# Antibody Fv variants against a Prevotellaceae GNAT family N-acetyltransferase

Target, a GNAT family N-acetyltransferase from Prevotellaceae: MHEPIIFEATEANIEYLESINMLLPQLSQSAQPMTIEALNAIITSPDTHLLLLEADGKIVGMCTLAVYYAPTGSKAWIEDVVVDNSMRGKKLGRLLIEHAIEAARKYSPCTLMLTSRPARVAANALYQSVGFEPKTTNVYRLKV

Starting Fv, with heavy (HC) and light (LC) chains each numbered sequentially: VH: QVQLQESGPGLVKPSETLSLTCTVSGFSVALYVGHWVRQAPGKGLEWLGVILGGGQTKYNTPFTSRLTISVDTSKNQFSLKLSSVTAADTAVYYCARLDRNALGHWGQGTLVTVSS VL: EIVLTQSPDFQSVTPKEKVTITCRASQSVGRALHWYQQKPDQSPKLLIKHASYLMSGIPSRFSGSGSGTDFTLTINSLEAEDAATYYCQQGKRKPLTFGQGTKLEIK

This is the structural model for those sequences.
């Protein structure tokens, strides 16, 4: 088995689109399929980095690093972390997060954040093992 | 099985426009397209540019004023036009497609000679 | 623009020797560094992607290493069919750029 590869998507193509559309339902059952136009918009957005995970010649995971700026400093979030169900238990989630952290270092000094449901015990243990600290705060949502 | 093949005139006169077509199979140019790379005889490889899904283009800096890459979705082709050519534009021209940020699929190449 | 500098430009080699080709980037490309083999009158062939990932169908005598700015392609026990020109290429950001090439010939 070849070593897994994590790379930033630098162009839209059908293979990426198909792989993302296979992964999206695993994040959210109500997720709508991504279009090539939407994928291209992500790839061309400044300070947005779509990271893809390849194992055994197939794209089997992804996450997005998004960086933005506020008067309190540079901020970054890791969004949409998913590894294909068939590939879980192989430490690929850790590899993906470690790459996202490294990508964020280019924006240092920067506060890097993510959210994770309390029930995701293994994921929460992973995030703490790589240096994330739990933060007590409210997260509010409004659809606009 | 991704396949790419270049076609076009092998001889172009100075100051005219070099025009090439890449015919592809195994993927659709309607969703995304490929890259153009050239190689002067005895020289190294030079990336020219790309056209992406949605029609956005990115050109290597020396070529921004002379290069046009376009797509024809009905024929599953993308094309290169390079205007105002000189002998320095004599090269083998390749179309290619990325595989994980590496150019993993290449056409066979076509030599274009710029000569009066 | 990210400049890639290969070394050596040319090497005459004996079969079964170990050959090392280096590529240095003018700024970090992470692991987005790829290696190609080109034989006369042929298109380039991708050997190694992402610094060290050996492509399917490429002999195991080829290997790649490195990260950041310094990268190496190694051919353990060179075979006559390996006589070719080798290029590195960065895929970190556009414009994509190639090293100037390394030509290997058999003595």
């Amino acid at each position: 088995m070849h070593e897994p590869i994590i790379f930033e998507a630098t162009e839209a193509n059908i293979e990426y689109l198909e792989s993302i559309n296979m992964l999206l339902p695993q994040l959210s059952q109500s997720a709508q399929p991504m279009t090539i136009e939407a994928l291209n918009a992500i790839i061309t957005s400044p300070d947005t980095h779509l990271l893809l995970l390849e194992a055994d010649g197939k794209i089997v995971g992804m996450c997005t690093l998004a960086v933005y700026y506020a008067p309190t400093g540079s901020k970054a979030w890791i969004e949409d972390v998913v590894v294909d169900n068939s590939m879980r238990g192989k430490k690929l989630g850790r590899l993906l997060i470690e790459h996202a952290i490294e990508a964020a270092r280019k924006y240092s000094p920067c506060t890097l954040m993510l959210t994770s449901r309390p029930a995701r015990v293994a994921a929460n243990a992973l995030y703490q093992s790589v240096g994330f600290e739990p933060k007590t705060t409210n997260v509010y949502r409004l659809k606009v | 099985q991704v396949q790419l093949q270049e076609s076009g005139p092998g001889l172009v006169k100075p100051s005219e426009t070099l025009s090439l077509t890449c015919t592809v199979s195994g993927f659709s140019v309607a969703l995304y397209v490929g890259h153009w790379v050239r190689q002067a005889p005895g020289k190294g490889l030079e990336w020219l540019g790309v056209i992406l899904g949605g029609g956005q283009t990115k050109y290597n800096t020396p070529f921004t004023s002379r290069l046009t890459i376009s797509v024809d979705t009905s024929k599953n082709q993308f094309s290169l036009k390079l205007s105002s050519v000189t002998a320095a534009d004599t090269a083998v021209y390749y179309c290619a497609r990325l595989d994980r940020n590496a150019l993993g699929h290449w056409g066979q190449g076509t030599l274009v000679t710029v000569s009066s | 623009e990210i400049v890639l500098t290969q070394s050596p430009d040319f090497q005459s080699v004996t079969p079964k020797e170990k050959v090392t080709i280096t590529c240095r980037a003018s700024q970090s490309v992470g692991r987005a560094l790829h290696w190609y083999q080109q034989k006369p009158d042929q298109s380039p062939k991708l050997l190694i992607k992402h610094a060290s990932y050996l492509m399917s169908g490429i002999p195991s005598r080829f290997s790649g290493s490195g990260s950041g700015t310094d990268f190496t392609l190694t051919i353990n026990s060179l075979e006559a069919e390996d006589a070719a020109t080798y290029y590195c290429q960065q895929g970190k950001r556009k414009p994509l750029t190639f090293g100037q090439g390394t030509k290997l010939e058999i003595k």

All structures and binding effects were computed rather than measured.

## Trial 1

The first mutation put histidine in place of LC Tyr53, a CDR-L2 residue resting against target His2 and Ile5. In our computational screen, it was predicted to leave binding about unchanged, so the starting Fv remained the parent sequence. Histidine kept both contacts, suggesting that either flat ring could cover this patch.

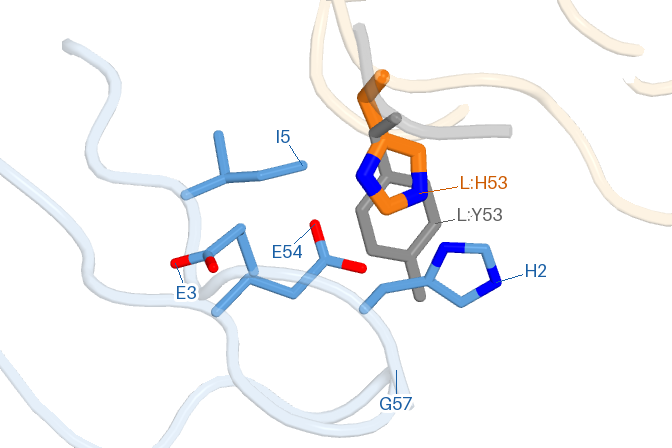
Histidine (orange) in place of LC Tyr53 (gray), with target residues including His2 and Ile5 in blue. The close-ups each come from a single predicted structure, whose polar contacts are dashed; the description keeps to bonds found in a majority of the models.

## Trial 2

Consider glutamine in place of HC Arg100 and lysine in place of HC Asn101, both in CDR-H3. The arginine lay against target Phe7, Glu54 and Ile59, formed salt bridges with Glu15 and Glu54, and hydrogen-bonded to the Gly57 backbone. The asparagine hydrogen-bonded to target Thr10 and the Glu8 backbone.

Relative to the parent sequence, predicted affinity was greatly lowered. No reliable bound structure emerged; disruption of this polar network was plausible, but neither mutation could be blamed individually.

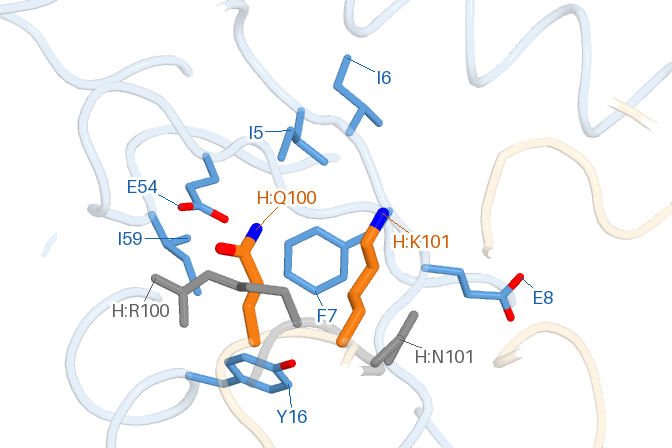
Glutamine and lysine in place of HC Arg100 and Asn101, overlaid on the parent's pose, with target Phe7, Glu8 and Glu54.

## Trial 3

This trial put serine in place of HC Arg100, the salt-bridge partner of target Glu15 and Glu54. Put simply, the Fv was predicted to stick less tightly. Its placement was uncertain, but serine was probably too short to span the acidic and hydrophobic groups that arginine had reached.

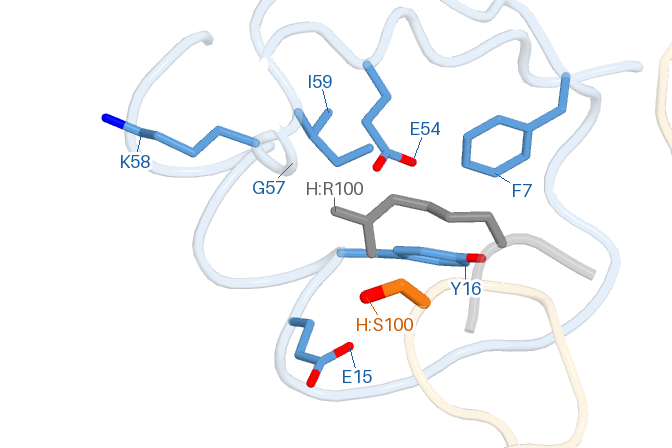
Serine in place of HC Arg100, with target Phe7, Glu15, Glu54 and Ile59.

## Trial 4

Glycine in place of HC Leu98, which leaned on target Glu11 from CDR-H3, was paired with threonine in place of LC Tyr53, which covered target His2 and Ile5. Per the model, the pair probably impaired recognition severely. The complex could not be modelled reliably. Both mutations removed packing surface, and glycine may also have loosened the loop.

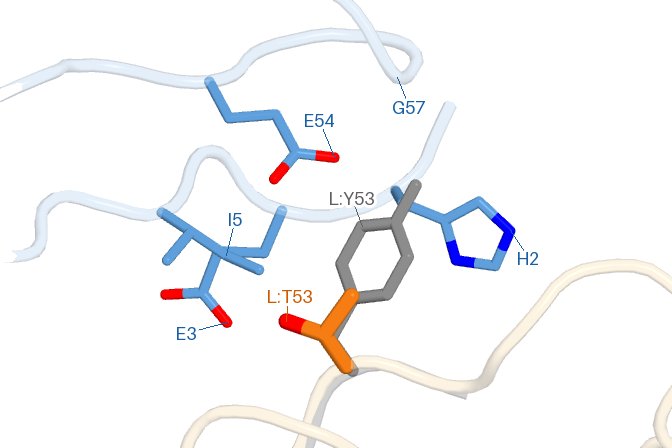
Threonine in place of LC Tyr53, overlaid on the parent's pose, with target His2 and Ile5.

## Trial 5

Arginine went in place of HC Val50, a CDR-H2 residue that only grazed target Glu11. In our screen, this was predicted to weaken binding. No dependable geometry was obtained. Although arginine can pair with glutamate, its bulk may have crowded the binder residues already surrounding target Glu11.

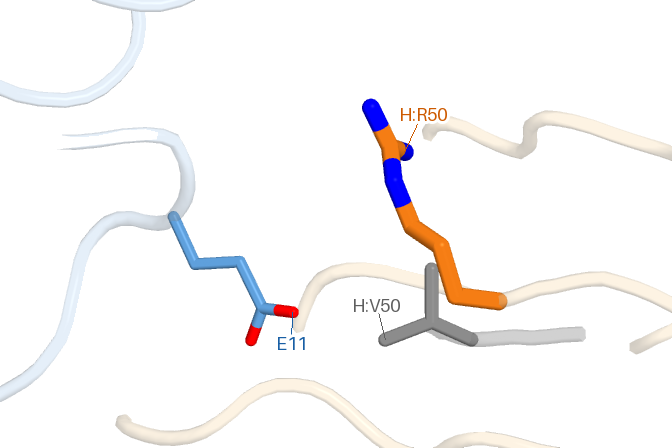
Arginine in place of HC Val50, with target Glu11.

## Trial 6

Consider serine in place of HC Asn101, whose hydrogen bonds went to target Thr10 and the Glu8 backbone. Relative to the parent sequence, computed affinity was lowered. The binding mode was unresolved, but serine's shorter hydroxyl side chain probably could not reproduce both bonds made by the amide.

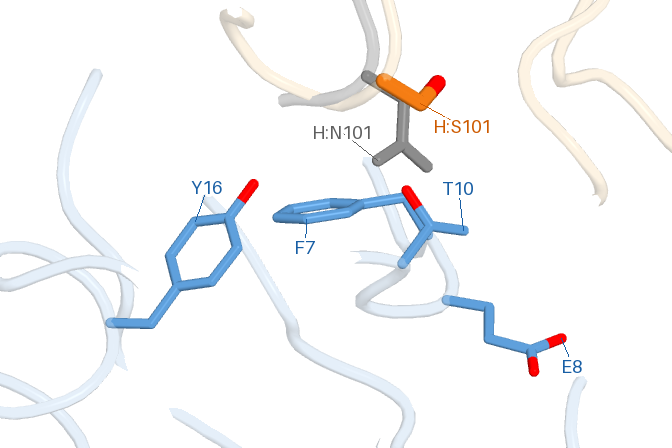
Serine in place of HC Asn101, with target Glu8 and Thr10.

## Trial 7

Phenylalanine in place of HC Tyr32 removed the hydroxyl from a CDR-H1 ring lying against target Asn13 and Ile14. The Fv was expected to stick less tightly as a result. No trustworthy structure was available, and the earlier contacts, which involved only packing, did not explain why the hydroxyl mattered.

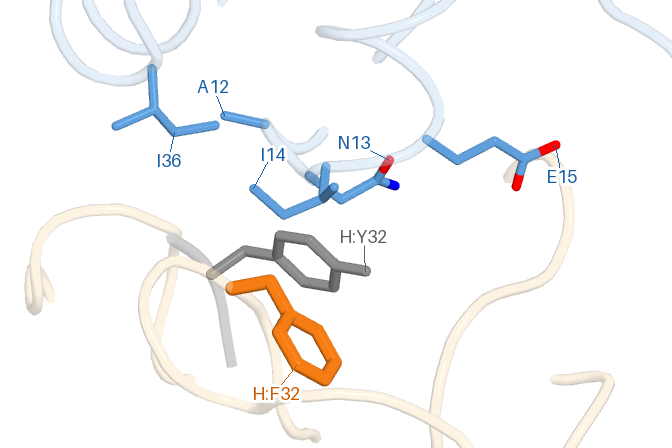
Phenylalanine in place of HC Tyr32, with target Asn13 and Ile14.

## Trial 8

Tyrosine was tried in place of LC Lys49, a framework residue forming a salt bridge with target Glu54. Per the model, this probably impaired recognition. The new contacts were uncertain; the missing charge, the broader ring or both could have been responsible.

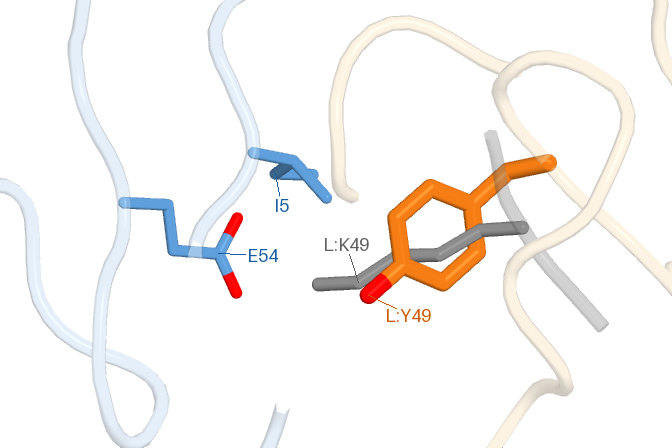
Tyrosine in place of LC Lys49, with target Ile5 and Glu54.

## Trial 9

Aspartate went in place of LC Ala32, a CDR-L1 residue without consistent target contact. In our computational screen, it was predicted to strengthen binding greatly, and this variant became the parent sequence.

Aspartate made no persistent contact either, and the hydrogen bond from HC Gln56 to target Asn40 disappeared, so the contacts did not explain the gain. The negative charge may have acted indirectly, steadying the binder's own arginine- and lysine-rich loops.

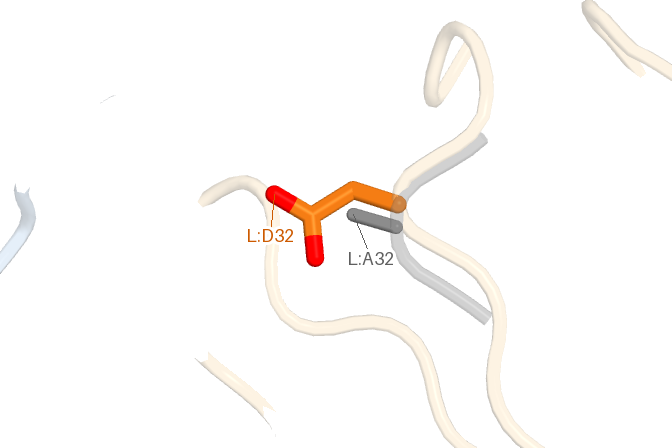
Aspartate in place of LC Ala32, with no target residue near enough to draw.

## Trial 10

Consider methionine in place of HC Arg100, which bridged target Glu15 and Glu54, with glycine in place of LC Tyr53, which touched target His2 and Ile5. Relative to the new parent sequence, predicted affinity fell sharply.

Methionine still met target Phe7 and Glu54 but made none of arginine's polar bonds. Glycine lost the ring's contacts, and LC Lys49 lost its salt bridge to target Glu54. These losses probably added up, although their shares could not be separated.

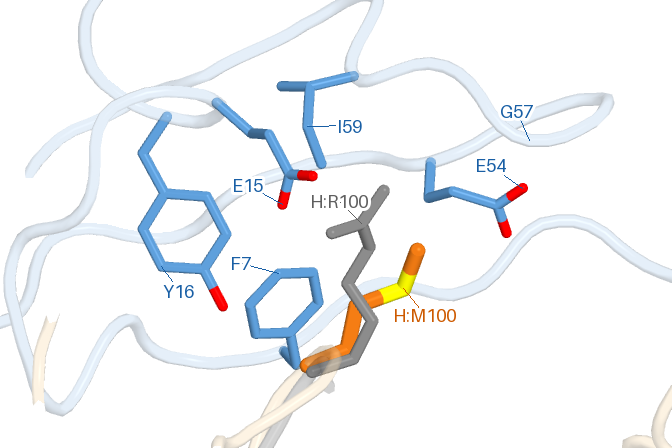
Methionine in place of HC Arg100, with target Phe7, Glu15 and Glu54.

## Trial 11

Serine in place of HC Arg100, the partner of target Glu15 and Glu54, was tried again, now alongside LC Asp32. Put simply, the modelled Fv stuck less tightly than the parent sequence.

Serine touched target Phe7 and hydrogen-bonded to Glu54, while HC Arg97 picked up a salt bridge to target Glu15. This apparently did not compensate for a long side chain that had also reached target Gly57 and Ile59.

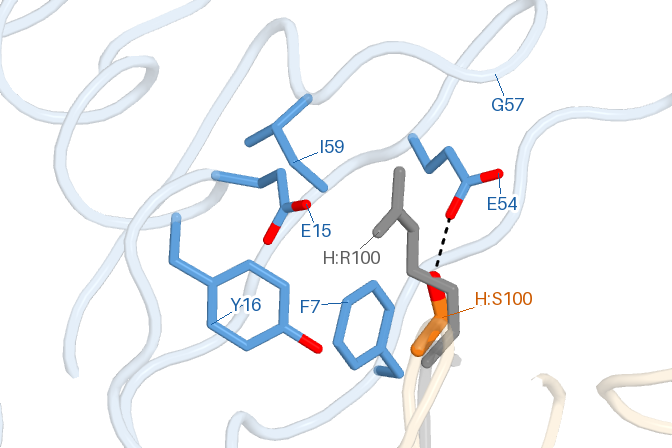
Serine in place of HC Arg100, with target Phe7, Glu15, Glu54 and Gly57.

## Trial 12

This trial combined alanine in place of HC Val33, which sat against target Glu11 from CDR-H1, with histidine in place of LC Tyr53, which covered target His2 and Ile5. Per the model, the pair probably enhanced recognition, and both mutations entered the parent sequence.

Both new residues kept those contacts, and LC Arg93 no longer lay near the similarly charged target Lys106. Histidine alone had been neutral in trial 1, hinting that alanine helped, perhaps by giving target Glu11 more room. However, the parent had changed since then, and alanine was never tested alone.

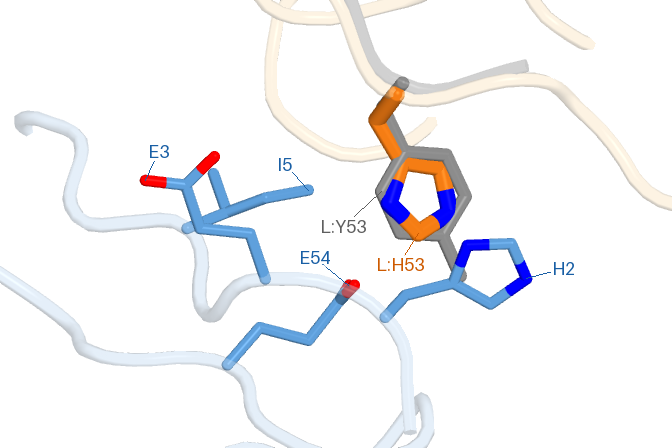
Histidine in place of LC Tyr53, with target His2, Glu3 and Ile5.

## Trial 13

Tyrosine in place of HC Asn101, which hydrogen-bonded to target Glu8 and Thr10, came with alanine in place of LC Ser28, which brushed target Lys106 from CDR-L1. In our screen, the pair was predicted to weaken binding greatly.

Tyrosine instead lay against target Ile5 and Phe7 and hydrogen-bonded to Glu54, while alanine made no lasting contact. HC Arg100 gained a backbone hydrogen bond with target Tyr16 but stopped packing against Glu54, and LC Lys49 lost its hold on target Ile5 and Glu54. The large ring probably disturbed its neighbours, though its effect was not isolated.

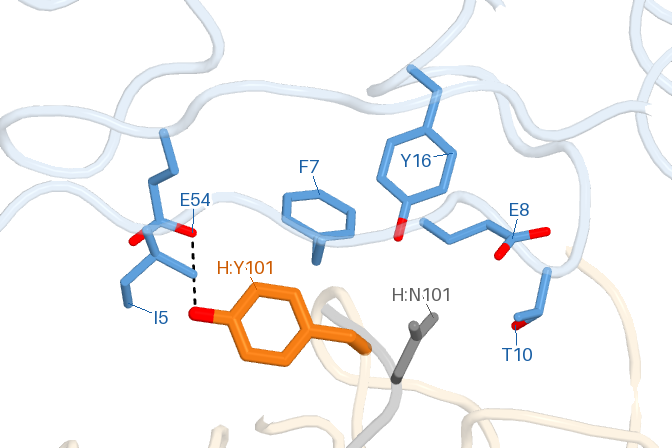
Tyrosine in place of HC Asn101, with target Ile5, Phe7, Glu8, Thr10 and Glu54.

## Trial 14

Consider phenylalanine in place of HC Leu98, which rested on target Glu11, with glycine in place of LC Ser28, which grazed target Lys106. Relative to the parent sequence, modelled affinity was lowered.

Phenylalanine still contacted target Glu11, but HC Ala33 no longer did, and glycine had no consistent target partner. The ring may have been too bulky here, although extra flexibility in CDR-L1 could also have contributed.

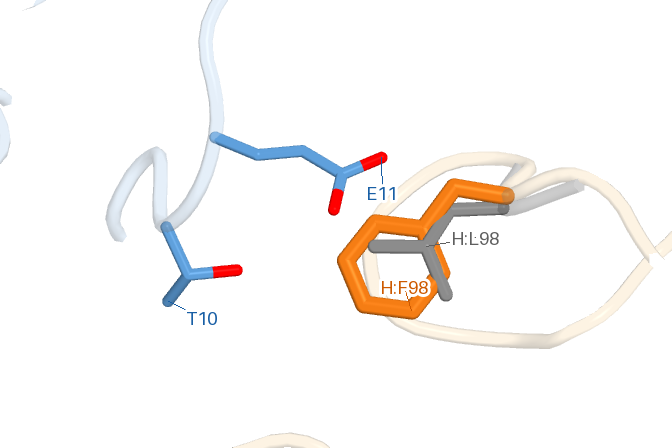
Phenylalanine in place of HC Leu98, with target Thr10 and Glu11.

## Trial 15

Valine went in place of LC Gly30, which had no regular target contact in CDR-L1, and serine in place of LC Leu54, which skimmed target His2 from CDR-L2. Put simply, the Fv was predicted to stick about as before, and the parent sequence was retained.

Valine just reached target His99, while serine made no stable contact. LC Arg93 replaced LC Lys92 as the positive charge near target Lys106. Both mutated positions were probably too peripheral to matter much.

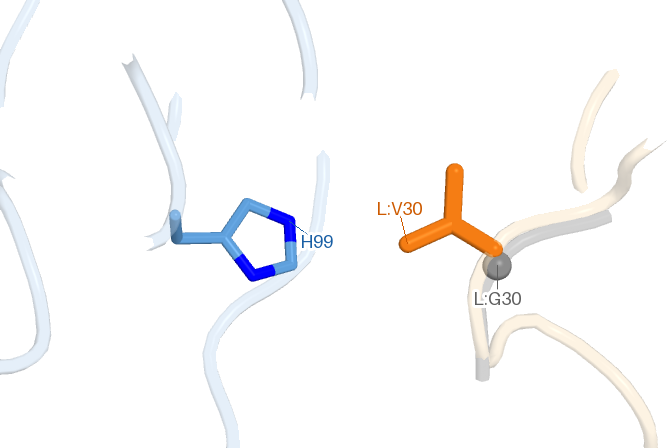
Valine in place of LC Gly30, with target His99.

## Trial 16

Leucine in place of HC Val50 accompanied serine in place of LC Gly91, in CDR-L3. The old residues lightly touched target Glu11 and Thr10, respectively. Per the model, the pair probably impaired recognition severely.

Both light contacts persisted, and HC Asn101 gained contact with target Phe7. However, LC Lys94 lost its salt bridge to target Glu11, HC Arg100 left target Tyr16, LC Lys49 left target Ile5, and LC Arg93 approached target Lys106. Added bulk at either position may have shifted how the Fv sat.

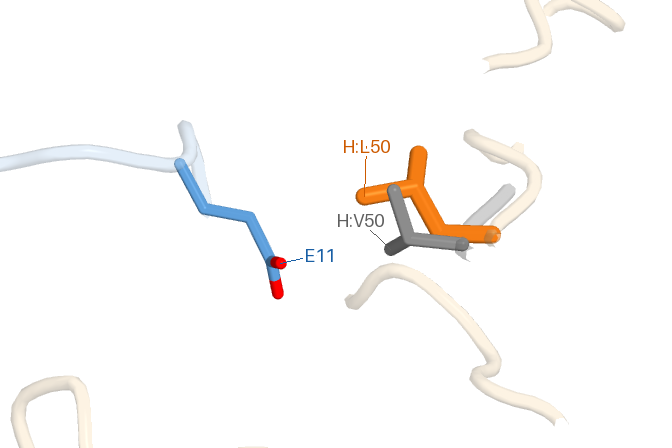
Leucine in place of HC Val50, with target Glu11.

## Trial 17

Tyrosine in place of HC Arg100 was combined with glycine in place of LC Ser52, which grazed target Glu3 from CDR-L2. Arginine had lain against target Phe7, Tyr16, Glu54 and Ile59, besides making its salt bridges and hydrogen bond. In our computational screen, the pair was predicted to leave binding about unchanged, and the parent sequence stayed.

Tyrosine kept that packing and both touched and hydrogen-bonded to target Glu15. HC Asn101 gained contact with target Phe7, while LC Lys49 lost its salt bridge to target Glu54. Considered alongside the serine, glutamine and methionine variants, this suggested that reach, bulk and a polar tip together mattered more at HC 100 than charge itself.

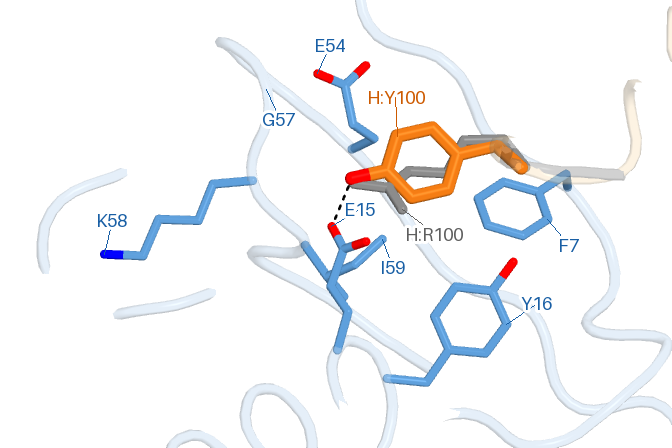
Tyrosine in place of HC Arg100, with target Phe7, Glu15, Tyr16, Glu54 and Ile59.

## Overall ranking

The highest-ranked design, from trial 12, carried aspartate in place of LC Ala32, alanine in place of HC Val33 and histidine in place of LC Tyr53. It was predicted to bind far better than the starting Fv, through a confidently modelled interface.

Its sequence: VH: QVQLQESGPGLVKPSETLSLTCTVSGFSVALYAGHWVRQAPGKGLEWLGVILGGGQTKYNTPFTSRLTISVDTSKNQFSLKLSSVTAADTAVYYCARLDRNALGHWGQGTLVTVSS VL: EIVLTQSPDFQSVTPKEKVTITCRASQSVGRDLHWYQQKPDQSPKLLIKHASHLMSGIPSRFSGSGSGTDFTLTINSLEAEDAATYYCQQGKRKPLTFGQGTKLEIK

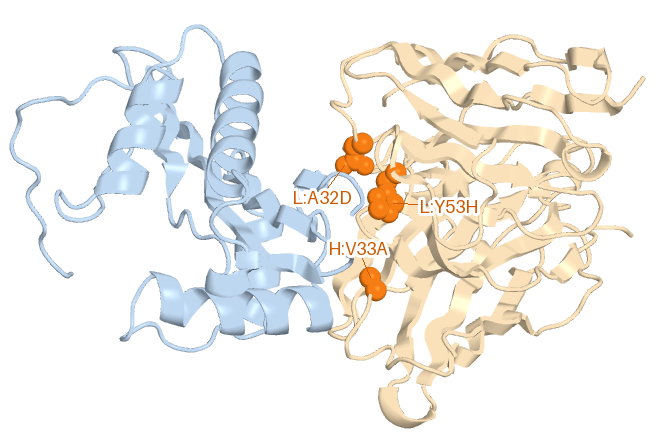
The whole complex, with the target pale blue, the binder pale orange and side chains differing from the start as orange spheres.

## What the predictions favored

The predictions favored an interface anchored by CDR-H3. HC 100 suited a large side chain with a polar tip, arginine or possibly tyrosine, covering target Phe7, Tyr16 and Ile59 while reaching Glu15 and Glu54. HC 101 suited asparagine, hydrogen-bonded to target Thr10 and the Glu8 backbone.

Around target Glu11, the preferred arrangement combined polar partners, HC His35 and LC Lys94, with modest aliphatic residues, HC Ala33, Val50 and Leu98. Elsewhere, the models favored HC Tyr32 against target Asn13 and Ile14, LC Lys49 near target Glu54, and LC Asp32 despite its lack of direct contact. Rings at LC 50 and 53 covered target His2, Ile5 and Phe7.

The predictions argued against shortening HC 100 or replacing HC Asn101, HC Tyr32 or LC Lys49. More tentatively, since most of the evidence came from paired mutations, they disfavored removing the ring at LC 53, stripping the side chain from HC 98, and adding bulk around target Thr10 and Glu11.